# Mutations in a minibinder against a Tateyamaria HNH protein

The target was an HNH endonuclease signature motif containing protein from Tateyamaria sp.

Target sequence: MVGKRAPTVERFWEKVEVTDSDSCWNWQASTNGAGYGMLWSPEYGRKILAHRFSFEVANGPLPPNSLVLHSCDNRACVNPNHLRIGTFKDNVADIGRVEARRCATT

Starting binder sequence: MKKKKKKKEKKKLLKEFKEIIKEVKKVVKKAKNEEMREAFEFSLNIWEENYDYAKKSKSKSAKPIVKQLIKMLRKALKRYKKLLKKSR

Co-folded model of the target and the binder:
């Protein structure tokens, strides 16, 4: 059943300053205390992170334990080209530590 | 003359967007398990909602958004195909 309220997609695009694919797309609505854009979602019944939603639009649903990290240092940016998937461990490593001697495996 | 060119360009972009969505539908049919199929179908629904938003929008911002959506969808399609390969 299609929702009767404005969908999250419509609310998202109405609050995004879309520029080109290489520049930041700044969130134009409220942010949380850490500077991340917040978006009310009728489908989820709560506020969600705007940059995570943008990444999921571009890439599909993400595992529940994943985080969406910025590569541009602009926490209000929602340009998916400036976003990457990570984990809580990856976020901590960016703050101050990287595990040495990690072999690339997938 | 330029007005006709812009209107024709938007229709061309929307056609391109829809064609890529058709390619995504083919990828969804190849999903190896129910969890993967559900994830792909969720993404496909969102892309169709984005198409509907872009088609109905009267905003002058709609054309730049459609151009970005096409780039995003092409990247997403590449990612979906990689996920199918990794699930072997």
């Amino acid at each position: 059943m299609v929702g009767k309220r404005a969908p999250t997609v419509e609310r998202f695009w109405e609050k995004v300053e879309v520029t080109d694919s290489d520049s930041c797309w700044n969130w134009q609505a409220s942010t949380n205390g850490a500077g991340y854009g917040m978006l009310w979602s009728p489908e989820y019944g709560r506020k969600i992170l705007a940059h995570r939603f943008s990444f999921e639009v571009a890439n599909g649903p993400l595992p529940p334990n994943s985080l969406v990290l910025h590569s541009c240092d602009n926490r209000a940016c929602v340009n998916p080209n400036h976003l990457r998937i990570g984990t809580f461990k990856d976020n901590v490593a960016d703050i101050g530590r990287v595990e040495a001697r990690r072999c690339a495996t997938t | 003359m330029k007005k006709k060119k812009k209107k024709k360009e938007k229709k061309k972009l929307l056609k391109e967007f829809k064609e890529i969505i058709k390619e995504v539908k083919k990828v969804v049919k190849k999903a190896k398990n129910e969890e993967m199929r559900e994830a792909f179908e969720f993404s496909l629904n969102i892309w169709e909602e984005n198409y509907d938003y872009a088609k109905k929008s009267k905003s002058k911002s709609a054309k730049p958004i459609v151009k970005q959506l096409i780039k995003m969808l092409r990247k997403a399609l590449k990612r979906y195909k990689k996920l199918l390969k990794k699930s072997r």

All structures and effects described here were computed from predicted interfaces, and none was measured.

## Y53P and I65Y

Y53P and I65Y together presumably made the binder inferior to the incumbent, then the starting design. Binder Y53, on helix 2, had rested against target E10 and W13, and I65, on helix 3, against target W13 and V18. The mutant could not be placed reliably. Proline may have disturbed the helix, or tyrosine may have crowded W13.

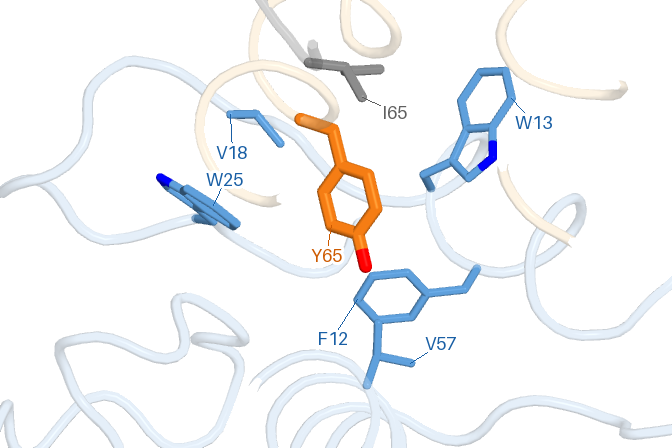
I65Y near target F12, W13, V18, W25 and V57, with the old side chain gray, the new one orange and target residues blue. Only one of the repeated predictions is pictured each time, with dashes for its possible hydrogen bonds; the text follows the consensus of the predictions, so the two can differ.

## Q68D and K71D

Q68D with K71D was predicted to be detrimental to binding. On binder helix 3, Q68 had touched the target's loop residues S21 and W25, while K71 only grazed S21. No dependable complex emerged, perhaps because the aspartates brought negative charge toward a loop already carrying target D20.

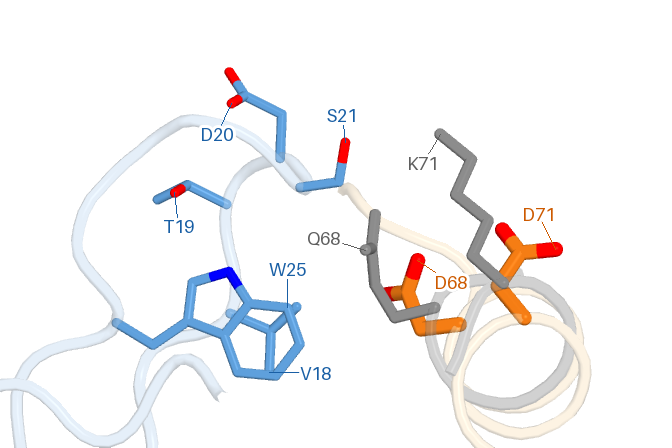
Q68D and K71D beside target V18, T19, D20, S21 and W25.

## Y53E and L69I

Given Y53E and L69I, the mutant was expected to fall far short of the incumbent in binding. Binder Y53 and L69, from helices 2 and 3, had both leaned on target W13, and the mutant's position became uncertain. Glutamate would replace an aromatic ring with a like charge beside target E10, while isoleucine's branching might fit W13 less well. Either could have been responsible.

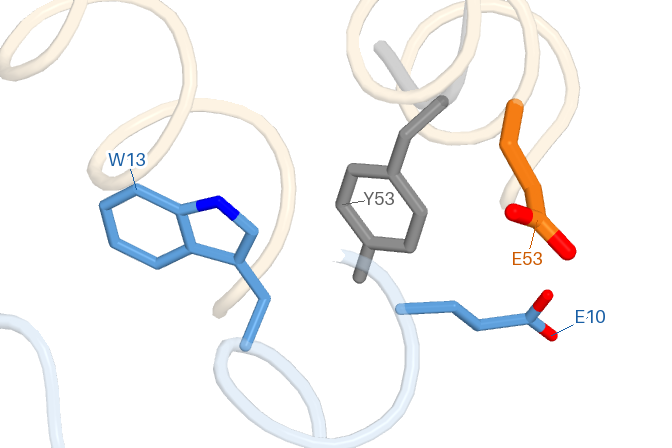
Y53E overlaid on the earlier design's pose, with target E10 and W13.

## N50L and K71M

With N50L and K71M, binding was likely to be much poorer. Binder N50, on helix 2, had formed a hydrogen bond with target W13, which a leucine side chain cannot do. The model found no trustworthy arrangement. Since binder K71 had scarcely reached target S21, N50L seemed the likelier cause, although it was not tested alone.

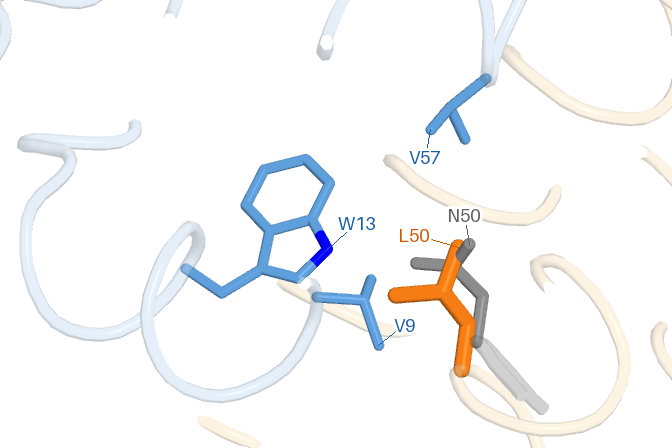
N50L among target V9, W13 and V57.

## F42Y and N50Y

F42Y and N50Y presumably left the binder weaker than the incumbent. Binder F42, on helix 2, had lain against target P61, and N50 had supplied the hydrogen bond to target W13. The mutant's placement was unreliable. The first mutation added only a hydroxyl, whereas the second put a large ring where a small amide had fitted, but their effects were not separated.

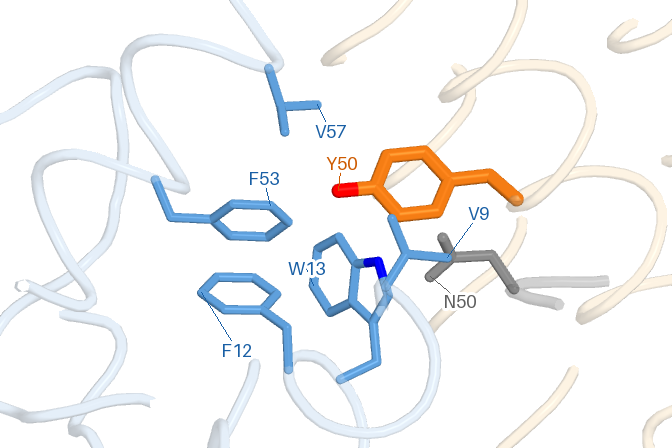
N50Y with target V9, F12, W13, F53 and V57.

## N50I

N50I alone was predicted to harm binding. Isoleucine is close to asparagine in size but lacks the amide through which binder N50 bonded to target W13, and no convincing complex formed. This suggested that the position needed its polar group even amid largely hydrophobic surroundings.

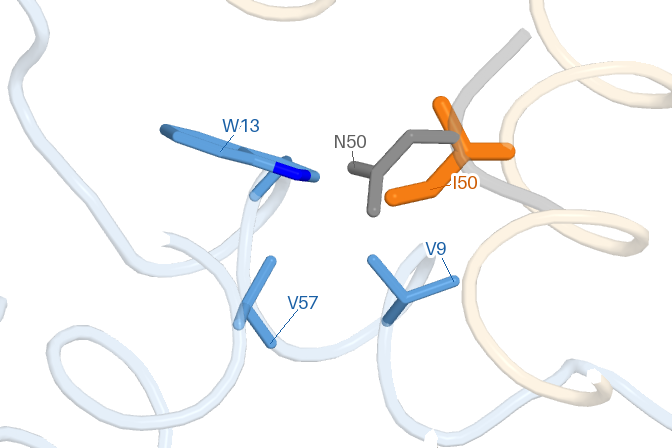
N50I next to target V9, W13 and V57.

## M72L and L83M

Carrying M72L and L83M, the mutant was expected to surpass the incumbent in binding, and it became the new incumbent. Binder M72, on helix 3, had reached target W13, W25, V57, A58 and P80, whereas the shorter leucine met only A58 and P80. Nearby, binder Q68 exchanged simple packing against target S21 for a hydrogen bond. Binder position 83 made no lasting contact with either side chain. Leucine may have let the helix settle more favorably, though neither mutation could be credited separately.

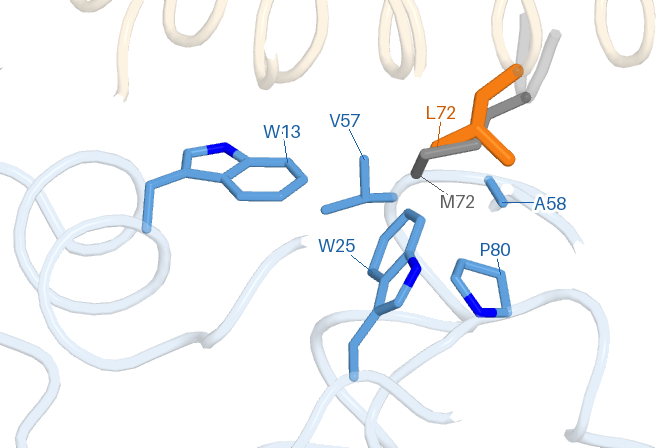
M72L with target W13, W25, V57, A58 and P80.

## N50I and R79S

When N50I was combined with R79S, binding was likely to be far poorer. In the incumbent, binder N50 touched target V9 and hydrogen-bonded to W13, while R79, on helix 3, bonded to the backbone of target N59. The mutant had no reliable placement. Isoleucine could not replace the former bond, and serine was probably too short for the latter.

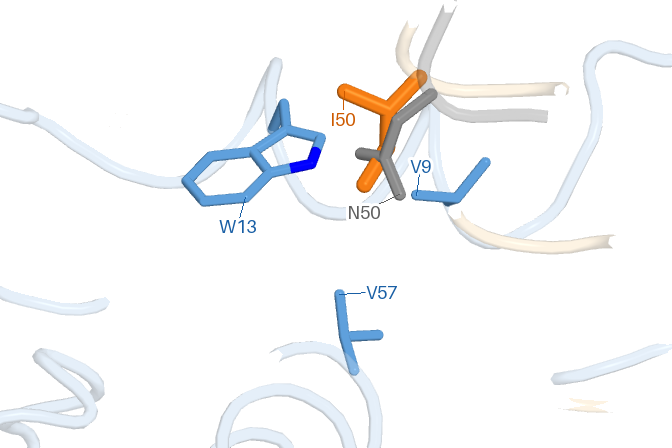
N50I shown with target V9, W13 and V57.

## A39D

A39D presumably made the binder superior to the incumbent, and it was carried forward. On binder helix 2, both alanine and aspartate sat against the target's loop residue P61. No new hydrogen bond or salt bridge appeared, so the contacts left the gain unexplained.

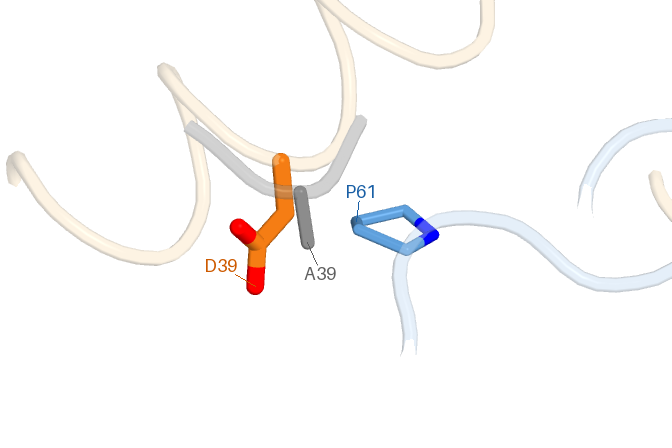
A39D beside target P61.

## R79L

For binding, R79L was predicted to be strongly detrimental. Binder R79 had lain along target N59 and, in this incumbent, hydrogen-bonded to the backbone of target A58. With leucine the complex was no longer well defined. Backbone carbonyls are often exposed near the end of a helix, as these target residues were, which probably suited a long hydrogen-bond donor better than a hydrocarbon.

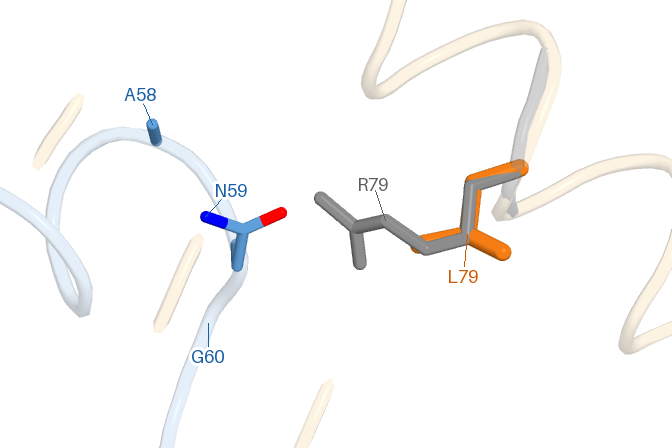
R79L overlaid on the earlier design's pose, with target A58, N59 and G60.

## Y53F and I65L

Given Y53F and I65L, the mutant was expected to bind less well than the incumbent. At binder position 53, phenylalanine kept target E10 and W13 but lost V9. At position 65, leucine kept target W13 but lost V18. Both mutations were conservative, yet each covered less of the surface around the tryptophan, which plausibly accounted for their joint cost.

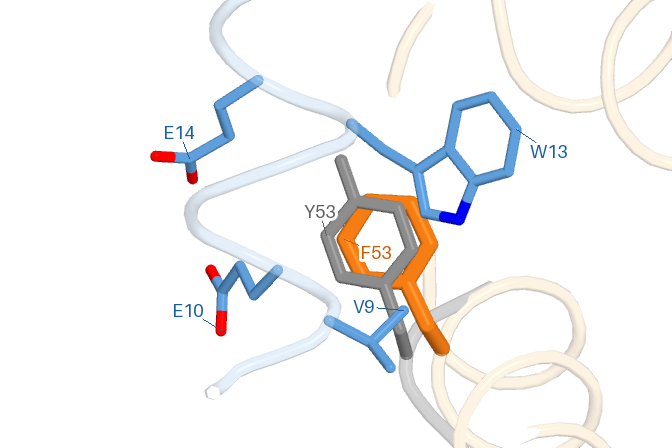
Y53F against target V9, E10, W13 and E14.

## Q68L

With Q68L, binding was likely to be much poorer. Binder Q68 had nestled against target V18 and W25 while hydrogen-bonding to S21, and the leucine mutant could not be positioned with confidence. Leucine offered a nonpolar surface but nothing for the serine, suggesting that this loop favored a side chain able both to pack and to bond.

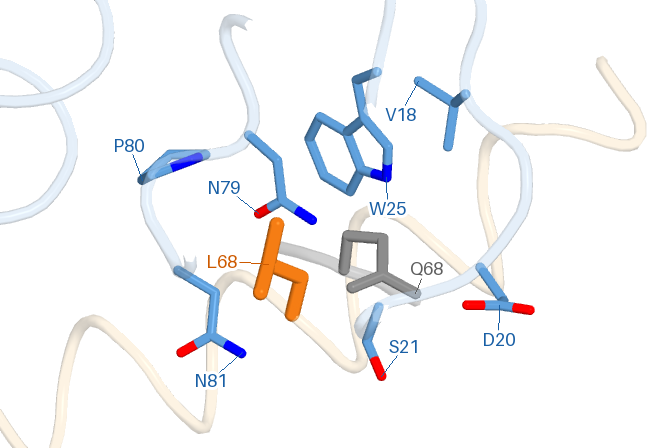
Q68L among target V18, D20, S21, W25, N79, P80 and N81.

## L44Y and E49A

L44Y and E49A, both on binder helix 2, presumably made the binder inferior to the incumbent. Position 44 had no steady contact before or after, while A49 settled against target V9, which glutamate had only brushed. On helix 3, binder Q68 and L72 gained packing with target S21 and A58, respectively. However, binder K75 lost its hydrogen bond to target N81, and R79 its bond to the target A58 backbone. These distant losses may have outweighed the added packing.

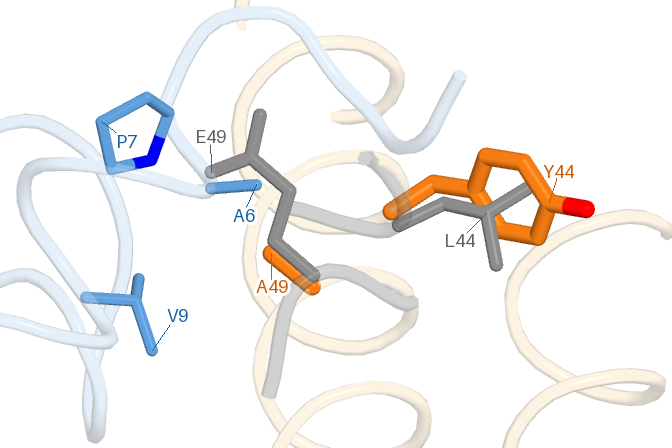
E49A and L44Y with target A6, P7 and V9.

## F42P

F42P was predicted to be severely detrimental to binding. It removed the binder ring that had rested on target P61, and the mutant found no credible position. Proline also lacks the backbone NH needed within a helix, so distortion of helix 2 may have compounded the lost contact.

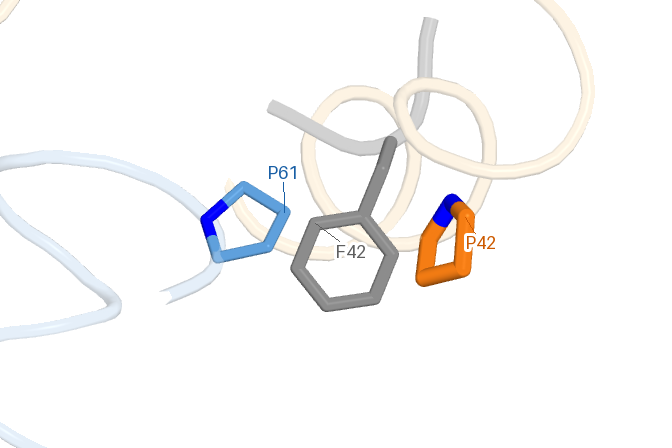
F42P near target P61.

## L72F

Given L72F, the mutant was expected to fall short of the incumbent in binding. Binder L72 had touched target P80, and phenylalanine extended to A58 and N81 as well. Meanwhile, the hydrogen bonds from binder Q68 to target S21 and from binder R79 to the target A58 backbone disappeared. The bulkier ring probably displaced helix 3 enough to break the bonds on either side.

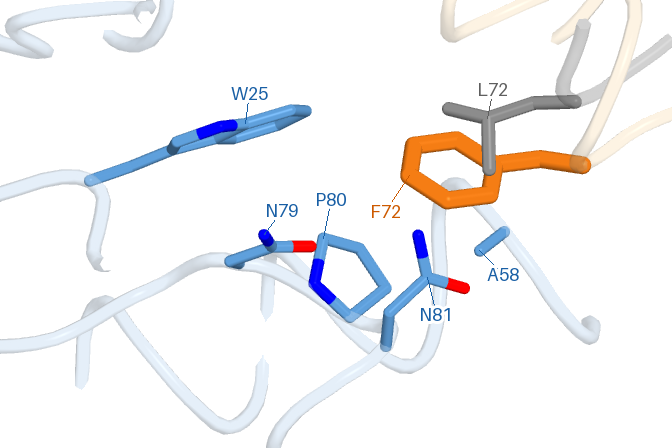
L72F with target W25, A58, N79, P80 and N81.

## N50Y

With N50Y alone, binding was likely to be far poorer. Binder N50 had hydrogen-bonded to target W13, and the mutant yielded no dependable complex. Tyrosine can form hydrogen bonds, but its hydroxyl lies much farther from the backbone. Together with N50I, this implied that the site needed both polarity and a short reach.

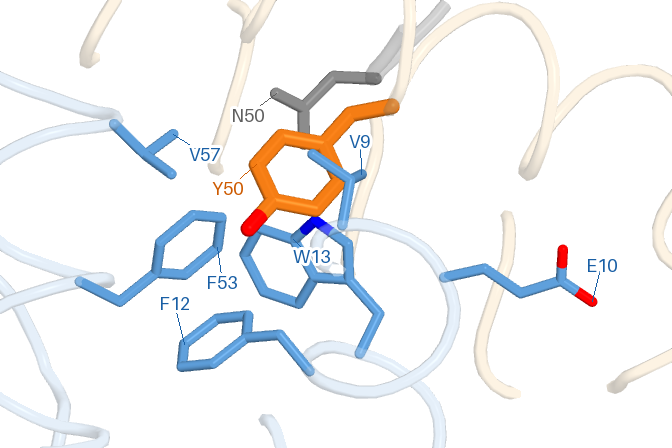
N50Y overlaid on the earlier design's pose, with target V9, E10, F12, W13, F53 and V57.

## F42W and A76L

F42W and A76L presumably made the binder superior to the incumbent, and both were kept. Binder W42 retained target P61 and extended to E56. On helix 3, A76 had hardly touched target A58, whereas leucine lay against N59. Binder I46 also gained contact with target V9, and W47 traded packing on target A58 for a hydrogen bond to the V57 backbone. The larger side chains may have filled spare room, although their separate contributions remained unknown.

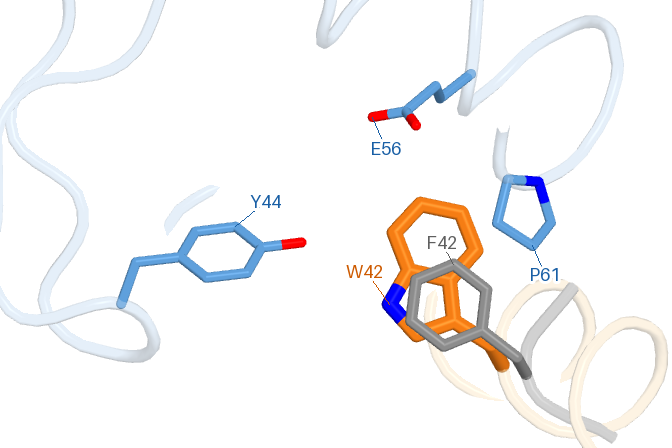
F42W with target Y44, E56 and P61.

## The resulting design

The best design overall carried A39D, F42W, M72L, A76L and L83M. It was predicted to bind far better than the starting design, through a confidently modelled interface.

Final binder sequence: MKKKKKKKEKKKLLKEFKEIIKEVKKVVKKAKNEEMREDFEWSLNIWEENYDYAKKSKSKSAKPIVKQLIKLLRKLLKRYKKMLKKSR

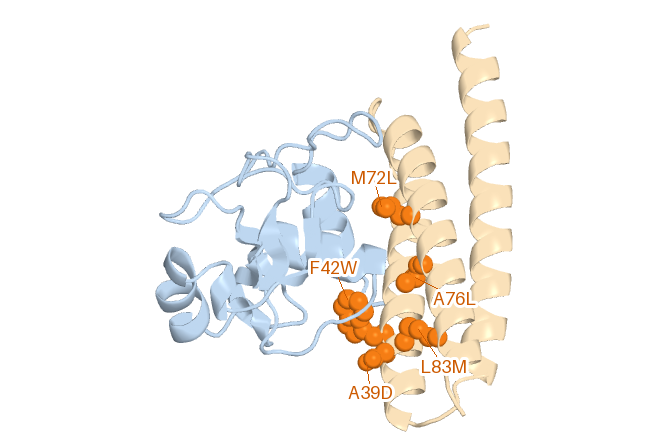
The final complex, with the target pale blue, the binder pale orange and side chains differing from the start as orange spheres.

## What the target favored

The predictions favored a largely nonpolar cover for target W13 and its neighbors, supplied by binder Y53, I65 and L69, with I46 and W47 against target V57. Within that cover they favored the small amide of binder N50, bonded to W13. Along helix 3, they favored polar side chains with sufficient reach: binder Q68 for target S21, K75 for target N81, and R79 for target A58 or N59.

Near target P61, the preferred binder had a large aromatic residue at 42 and, for unclear reasons, aspartate at 39. Leucines at binder 72 and 76 suited target P80 and N59, although each arrived with another mutation.

The predictions argued against proline within helix 2, hydrophobic replacements at binder 50, 68 or 79, and an aromatic ring at 72. Less certainly, they disfavored acidic residues facing target E10 or the D20 loop. Added packing was favored only where the neighboring hydrogen bonds survived.